A nanobody against an arginine-rich site on a DUF192 protein

A surface that mixes arginines with oily side chains poses a chemical puzzle. A binder has to cover the nonpolar patches without stripping water from charges that it cannot pair. This site on a bacterial DUF192 domain-containing protein has that mixture, spread mostly over loops and a helix. All the structures and binding outcomes here came from computation, and none was measured.

Target sequence: MEASTPPPQHLPVTAEWCLSAERCIALEVARTPEQQRLGLMQRPELPPLRGMWFPFNRARRARFWMHNTLAPLDMVFLREGRVIHIESDVPVCPDLPCPSYGPTEWADGVVELGAGEARRLGIGTGQPSHIQRIRSD

Starting nanobody: QLQLVESGGGLVQAGGSMRLSCAASGFYSDEILGWHRQAPGKQRELVAKIVGGITDYDDSVKGRFTISRDNTKNTVYLQMNSLKVEDTAVYYCAAKGNRFVSEWGYWGQGTQVTVSS

In silico complex, binder last:
């Protein structure tokens, strides 16, 4: 009998987005289709300065939903090294049907943070997203 | 690992019925699954989708087609009744990722349905 929901996914922190020399967001990277499929589902609230980065091979219209997600999130949509759209304080959705979130513009990545974290860190539309890999293999 | 395999297509007379099956190996019951079709010379179009027992249909098939899922067999069905010649197409089973619902990221190879007058 197959499970109704997947178990939580924990990926290594292999990237960071430094807003200043002293303030870097540590990012788990969901690179593969399966990792992106699971994302932050079943995860408890993220600590400050932690997130998950969903890089895309090419720009696309990205829509995310919050089904099977245990804590509210901020969704920061990226294009060509800049923030293009932010969904703030996106609530959990325990029961279907669930709304989806995202801009109409094409994005080449998304960073998910704990709800309110983008505002706390002063992240806004147009800001450079200086994301760097920090660990090999 | 993740795999979608369609079966059940073939030739059917207009007014007839046919049931398509899709073995959806590795997908969870709350993932969005659906059937798409592509007629010769046309763009692929969504026919029906199902998630957690909730169904949605293209207007052209409402009342004639029924999507269903058997979670014990991890199989999605498309029951097609009152078939019309314009339903002739290759039918594809497809799925979206759980977090990422913008695009159909997983596709089967398709099964041909031909409706003769």
């Amino acid at each position: 009998m197959e499970a109704s929901t997947p178990p939580p996914q924990h990926l290594p922190v292999t990237a960071e987005w430094c807003l200043s020399a002293e303030r870097c967001i540590a990012l788990e990277v969901a690179r593969t289709p399966e990792q992106q499929r699971l994302g932050l589902m079943q995860r408890p609230e993220l600590p400050p300065l932690r997130g998950m980065w969903f890089p895309f091979n090419r720009a696309r219209r990205a829509r995310f939903w919050m089904h099977n997600t245990l804590a509210p999130l901020d969704m920061v949509f990226l294009r060509e090294g800049r923030v293009i759209h932010i969904e703030s304080d996106v609530p959990v959705c325990p029961d279907l049907p669930c709304p989806s979130y995202g801009p109409t513009e094409w994005a080449d990545g998304v960073v998910e943070l704990g709800a309110g974290e983008a505002r706390r860190l002063g992240i806004g539309t147009g800001q450079p997203s200086h994301i760097q890999r920090i660990r090999s293999d | 690992q993740l795999q979608l395999v369609e079966s059940g297509g073939g030739l059917v007379q207009a007014g007839g019925s046919m049931r398509l099956s899709c073995a959806a190996s590795g997908f969870y019951s709350d993932e969005i699954l659906g059937w798409h079709r592509q007629a010769p010379g046309k763009q692929r179009e969504l026919v029906a989708k199902i998630v957690g027992g909730i169904t949605d249909y293209d207007d052209s098939v409402k009342g004639r087609f029924t999507i269903s899922r058997d979670n014990t067999k991890n199989t999605v069905y498309l029951q097609m009744n009152s078939l019309k010649v314009e339903d002739t197409a290759v039918y594809y089973c497809a799925a979206k990722g759980n977090r990422f619902v913008s695009e159909w990221g997983y596709w089967g190879q398709g099964t041909q349905v031909t409706v003769s007058s």

Residues are numbered sequentially along each chain, not by an antibody scheme. Each round altered the best design so far and was compared with it.

Round 1, Y106L in the binder's CDR3 loop, was expected to hurt greatly. Tyr106 had rested against Arg37 on the target's helix, and with leucine the complex could not be modelled reliably. A flat ring may suit the arginine better than a branched side chain does. Tyrosine stayed.

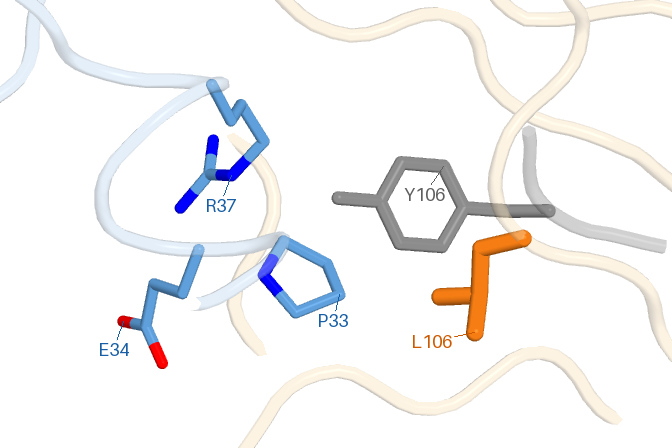
Y106L near target Pro33, Glu34 and Arg37, with the old side chain gray, the new one orange and target residues blue. Each close-up shows one of several predicted models, with close polar atoms joined by dashes; the text counts only contacts that most of the models share.

Round 2, S102N in CDR3, was predicted to be harmless but no better. Both side chains hydrogen-bonded to the backbone of target Arg61 and Arg63 and lay against Ala62 and Arg63. Either small polar residue apparently served, and serine was retained.

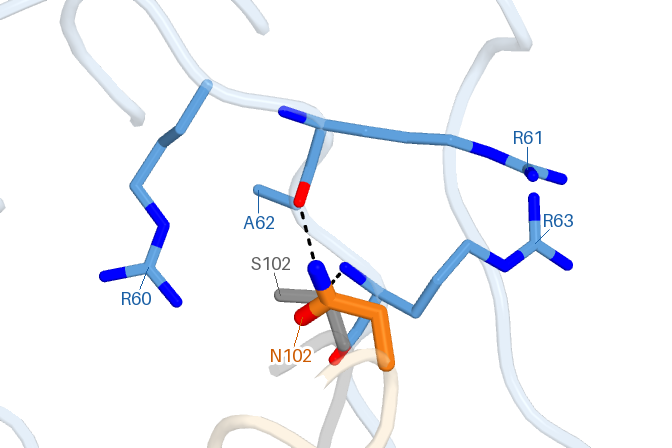
S102N beside target Arg61, Ala62 and Arg63.

In round 3, R99L in CDR3 was expected to reduce affinity sharply. Arg99 had formed a salt bridge with target Glu112 and a side-chain hydrogen bond to the Trp65 backbone, while nestling among Arg37, Leu38, Met41 and Phe64. Leucine can supply neither polar interaction, which may explain why this discarded variant had no dependable placement.

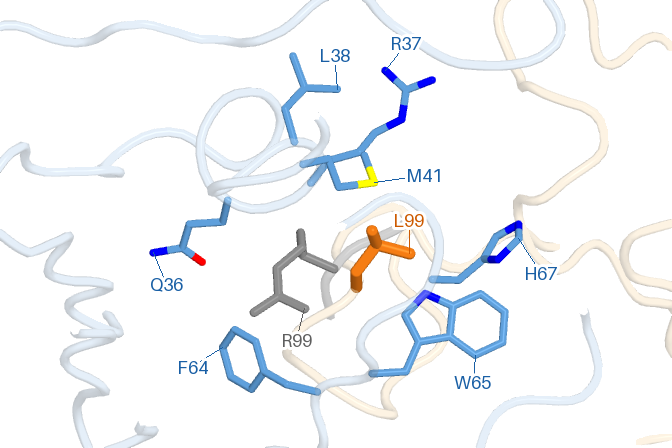
R99L among target Leu38, Met41, Phe64 and Trp65.

Round 4, Y28L in CDR1, was inferior by the score and was dropped. Tyr28 had spanned target Thr5, Pro6 and Arg37, linking the N-terminal segment to the helix. Leucine may lack the breadth for this, though its binding arrangement was uncertain.

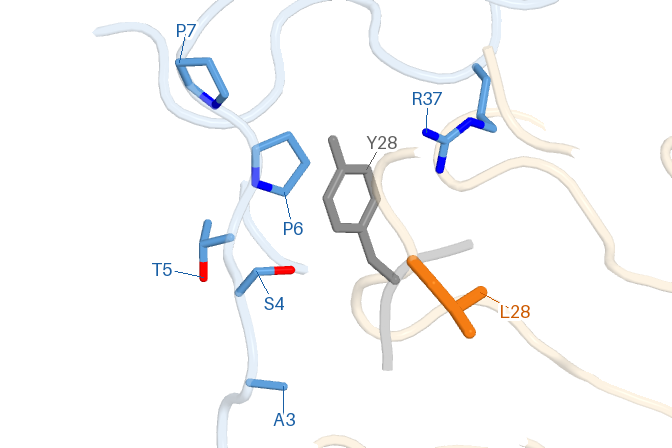
Y28L near target Thr5, Pro6 and Arg37.

Round 5 reversed a CDR3 charge with E103R, which was predicted to be very harmful. Glu103 had made a salt bridge with target Arg60, so arginine probably turned attraction into repulsion. No trustworthy complex emerged, and glutamate stayed.

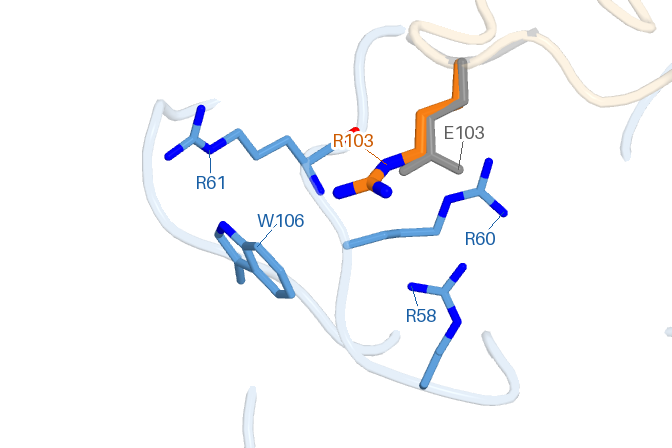
E103R with target Arg58, Arg60 and Arg61.

Round 6, Y28R+Y106L, was far inferior by the score. It removed both binder tyrosines that leaned on target Arg37 and left the docking unresolved. Y106L alone had already fared very poorly, so the part played by Arg28 was unclear. Neither substitution was kept.

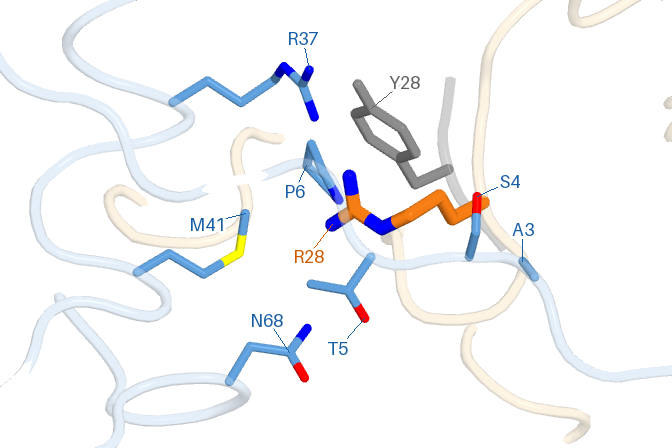
Y28R near target Thr5, Pro6 and Arg37.

Round 7, F100I+G105K in CDR3, was expected to enhance affinity. Phe100 had touched target Phe56, Arg60, Ala62 and Phe64. Ile100 kept both phenylalanines, natural partners for a nonpolar side chain, and exchanged the others for Gln36. Gly105 had lacked a steady partner, while Lys105 brought a positive charge near target Arg60, ordinarily a liability. Isoleucine may have fitted better, but neither substitution was tested alone. Both entered the best design so far.

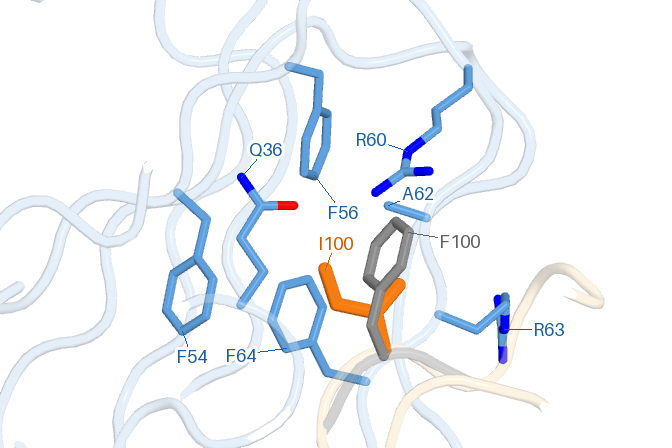
F100I among target Gln36, Phe56 and Phe64.

Round 8, F27V in CDR1, was predicted to be helpful and was carried forward. Phe27 had only grazed target Arg37, and Val27 grazed Ser4 and Arg37. More changed nearby, where binder Tyr28, Ser29 and Asp30 gained contacts with target Leu38, Ala3 and Leu96, respectively. Binder Asp30 lost its hydrogen bond to target Asn68, while binder Ile54 and Arg99 stopped packing against target Leu96 and Arg37. The smaller residue perhaps let the loop settle more favorably.

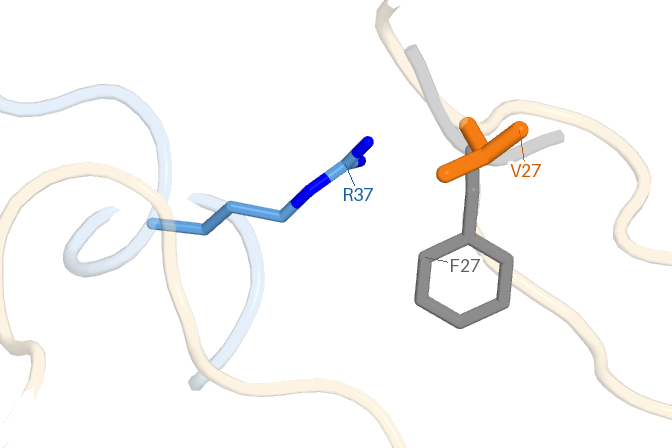
F27V beside target Arg37.

Round 9 repeated Y28L in this new background, where it was expected to hurt badly. Tyr28 now covered target Ser4, Thr5, Pro6, Arg37 and Leu38, whereas leucine reached only Pro6. New packing by binder Arg99 against target Arg37, Leu38 and Gly39 evidently did not compensate. Tyrosine remained.

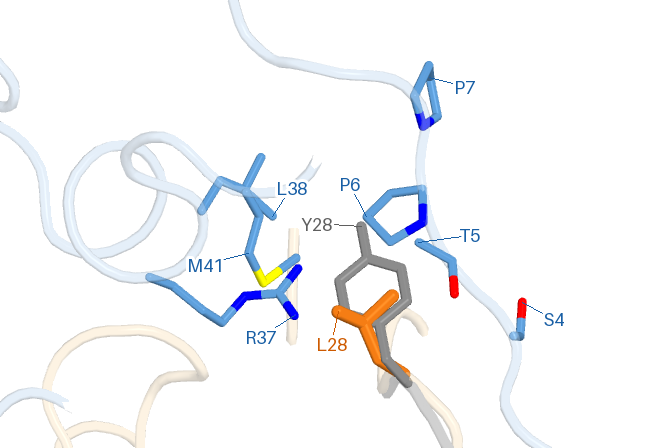
Y28L with target Ser4, Pro6, Arg37 and Leu38.

In round 10, V27W was expected to reduce affinity. Tryptophan merely brushed target Ser4, and no longer Arg37. Binder Gly26 lost its backbone hydrogen bond to target Arg37, and binder Ser29 left target Ala3. Together with round 8, this suggested that a bulky ring here disturbs its neighbors. Valine stayed.

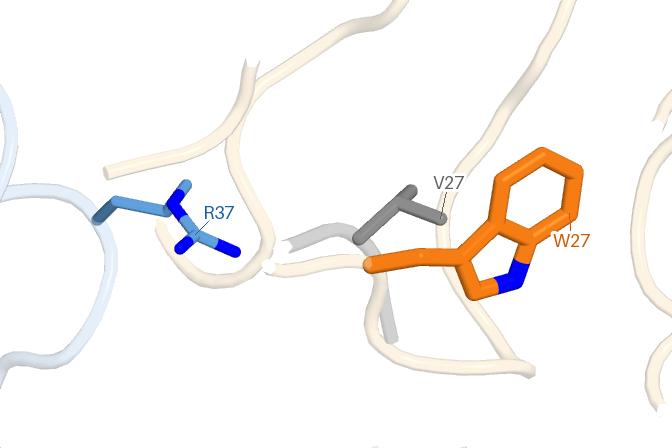
V27W beside target Arg37.

Round 11, Y106H, was predicted to be very harmful and was set aside. Tyr106 by now hydrogen-bonded to the backbone of target Pro33 as well as lying against Arg37. Histidine scarcely reached Arg37 and lost that bond, so a smaller, more polar ring seemed insufficient.

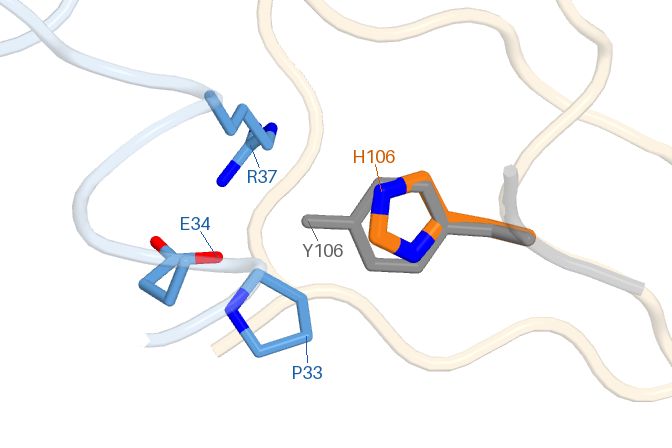
Y106H near target Pro33, Glu34 and Arg37.

Round 12, Y28K, was far inferior by the score, and the binder could not be placed with confidence. Lysine replaced the broad ring between the target's N-terminal segment and helix with a flexible chain whose charge may have repelled target Arg37. It was not kept.

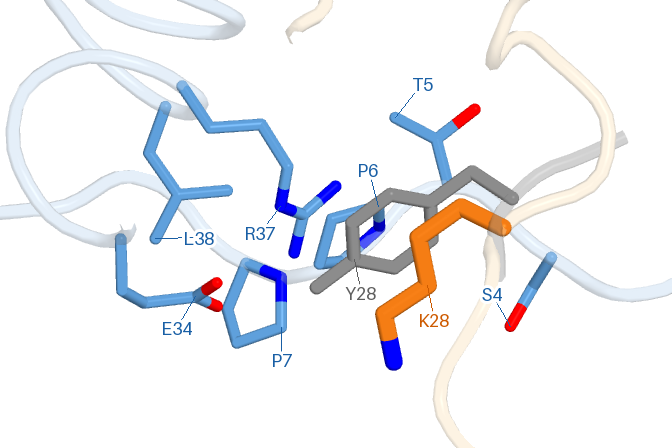
Y28K with target Pro6, Arg37 and Leu38.

Round 13, Y28G+Y106F, was expected to hurt. Gly28 retained only faint contact with target Ser4 and Arg37. Phe106 lay against target Pro33 and Arg37 but lacked the hydroxyl for tyrosine's hydrogen bond. Binder Glu31 gained packing against target Arg37, while binder Arg99 left target Met41. Either substitution could have caused the decline, and the contacts did not explain why it was milder than in round 9. Both tyrosines stayed.

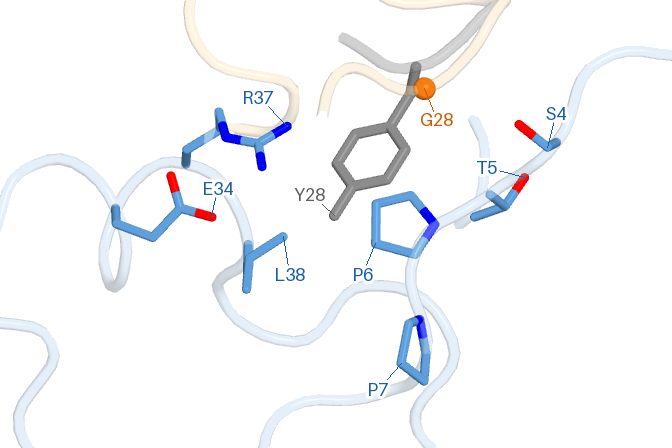
Y28G near target Ser4, Pro6 and Arg37.

In round 14, N98D in CDR3 was predicted to be harmful. Like asparagine, aspartate touched target Met41 and made a backbone hydrogen bond to Trp65, but it lost contact with Arg37. Binder Arg99 gained target Thr69. The cost of partly burying a charge may have counted against aspartate, which was dropped.

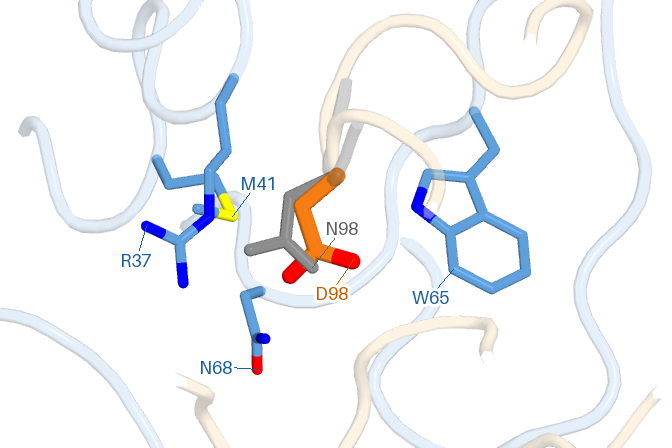
N98D among target Arg37, Met41 and Trp65.

Round 15, G97D+E103P in CDR3, was expected to reduce affinity greatly and gave no reliable complex. Gly97 had skimmed target Arg37, while Glu103 had packed and paired with target Arg60. Proline cannot make that salt bridge, and either substitution might have distorted the loop. Neither was adopted.

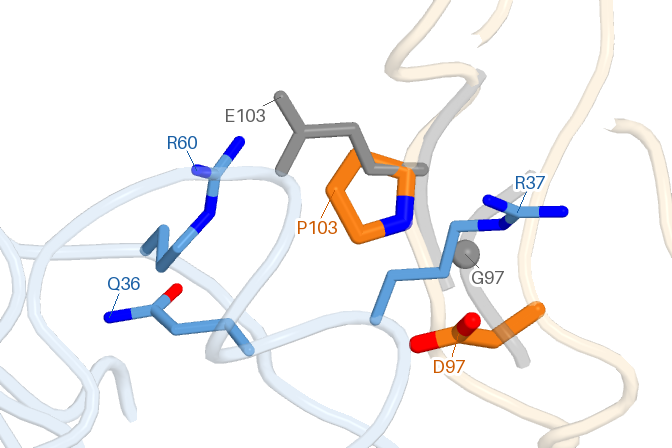
G97D+E103P with target Gln36, Arg37 and Arg60.

Round 16, D30I+V101E, was predicted to be severely harmful, with the binding geometry left uncertain. In CDR1, Asp30 had hydrogen-bonded to target His67 and touched Leu96. In CDR3, Val101 had lain against target Arg63 and Trp65, bonding backbone to backbone with Arg63. Losing a polar partner, putting a charge beside tryptophan, or both could have been responsible. The pair was discarded.

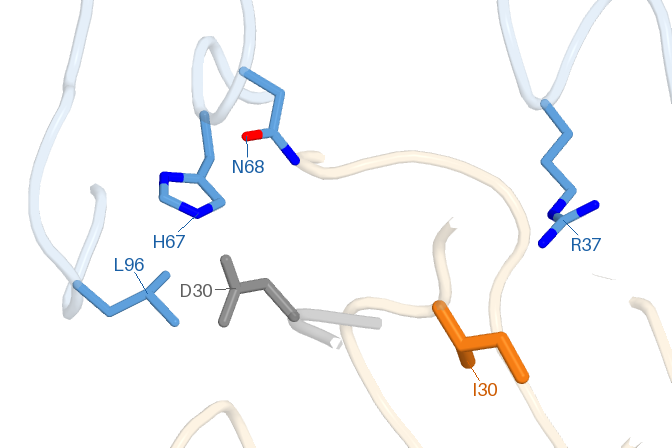
D30I near target His67, Asn68 and Leu96.

Round 17, N98G, was expected to help and was kept. Glycine gave up asparagine's contacts with target Arg37 and Met41 but preserved the backbone hydrogen bond to Trp65. Binder Arg99 gained target Thr69, although it had also done so with N98D, so that alone could not explain the gain. Glycine may have eased backbone strain or avoided burying a polar group.

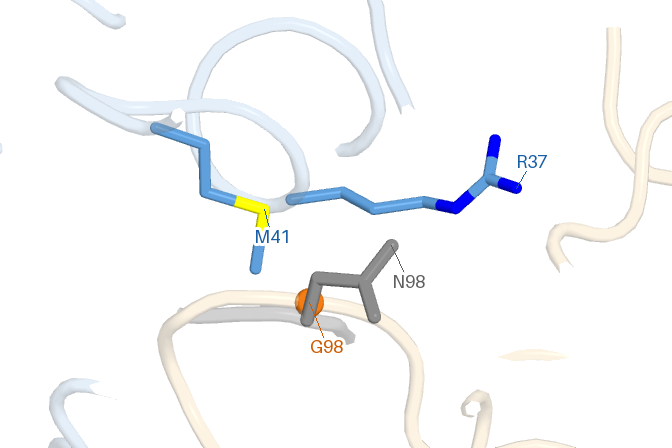
N98G beside target Arg37 and Met41.

The best design overall carried F27V+N98G+F100I+G105K. It was far superior to the start by the score, and its interface was predicted with confidence.

Final nanobody: QLQLVESGGGLVQAGGSMRLSCAASGVYSDEILGWHRQAPGKQRELVAKIVGGITDYDDSVKGRFTISRDNTKNTVYLQMNSLKVEDTAVYYCAAKGGRIVSEWKYWGQGTQVTVSS

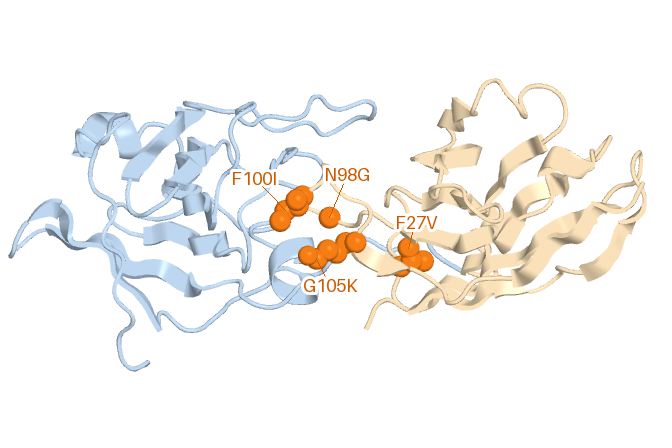
The final complex, with the target pale blue, the binder pale orange and side chains that differ from the start as orange spheres.

The predictions favor a binder that surrounds target Arg37 with tyrosines at 28 and 106, a salt bridge from Glu31 and a backbone hydrogen bond from Gly26. In CDR3, they favor Arg99 opposite target Glu112 and Glu103 opposite target Arg60. Between these sit a nonpolar residue at 100 against target Phe56 and Phe64, valine at 101 beside target Trp65, and a small polar residue at 102 that bonds to the target's backbone.

At the supporting positions, the predictions favor small residues, with valine at 27 and glycine at 98. They argue against bulky rings at 27, a negative charge at 98, replacing either tyrosine, or giving up the charge pairs at 99 and 103.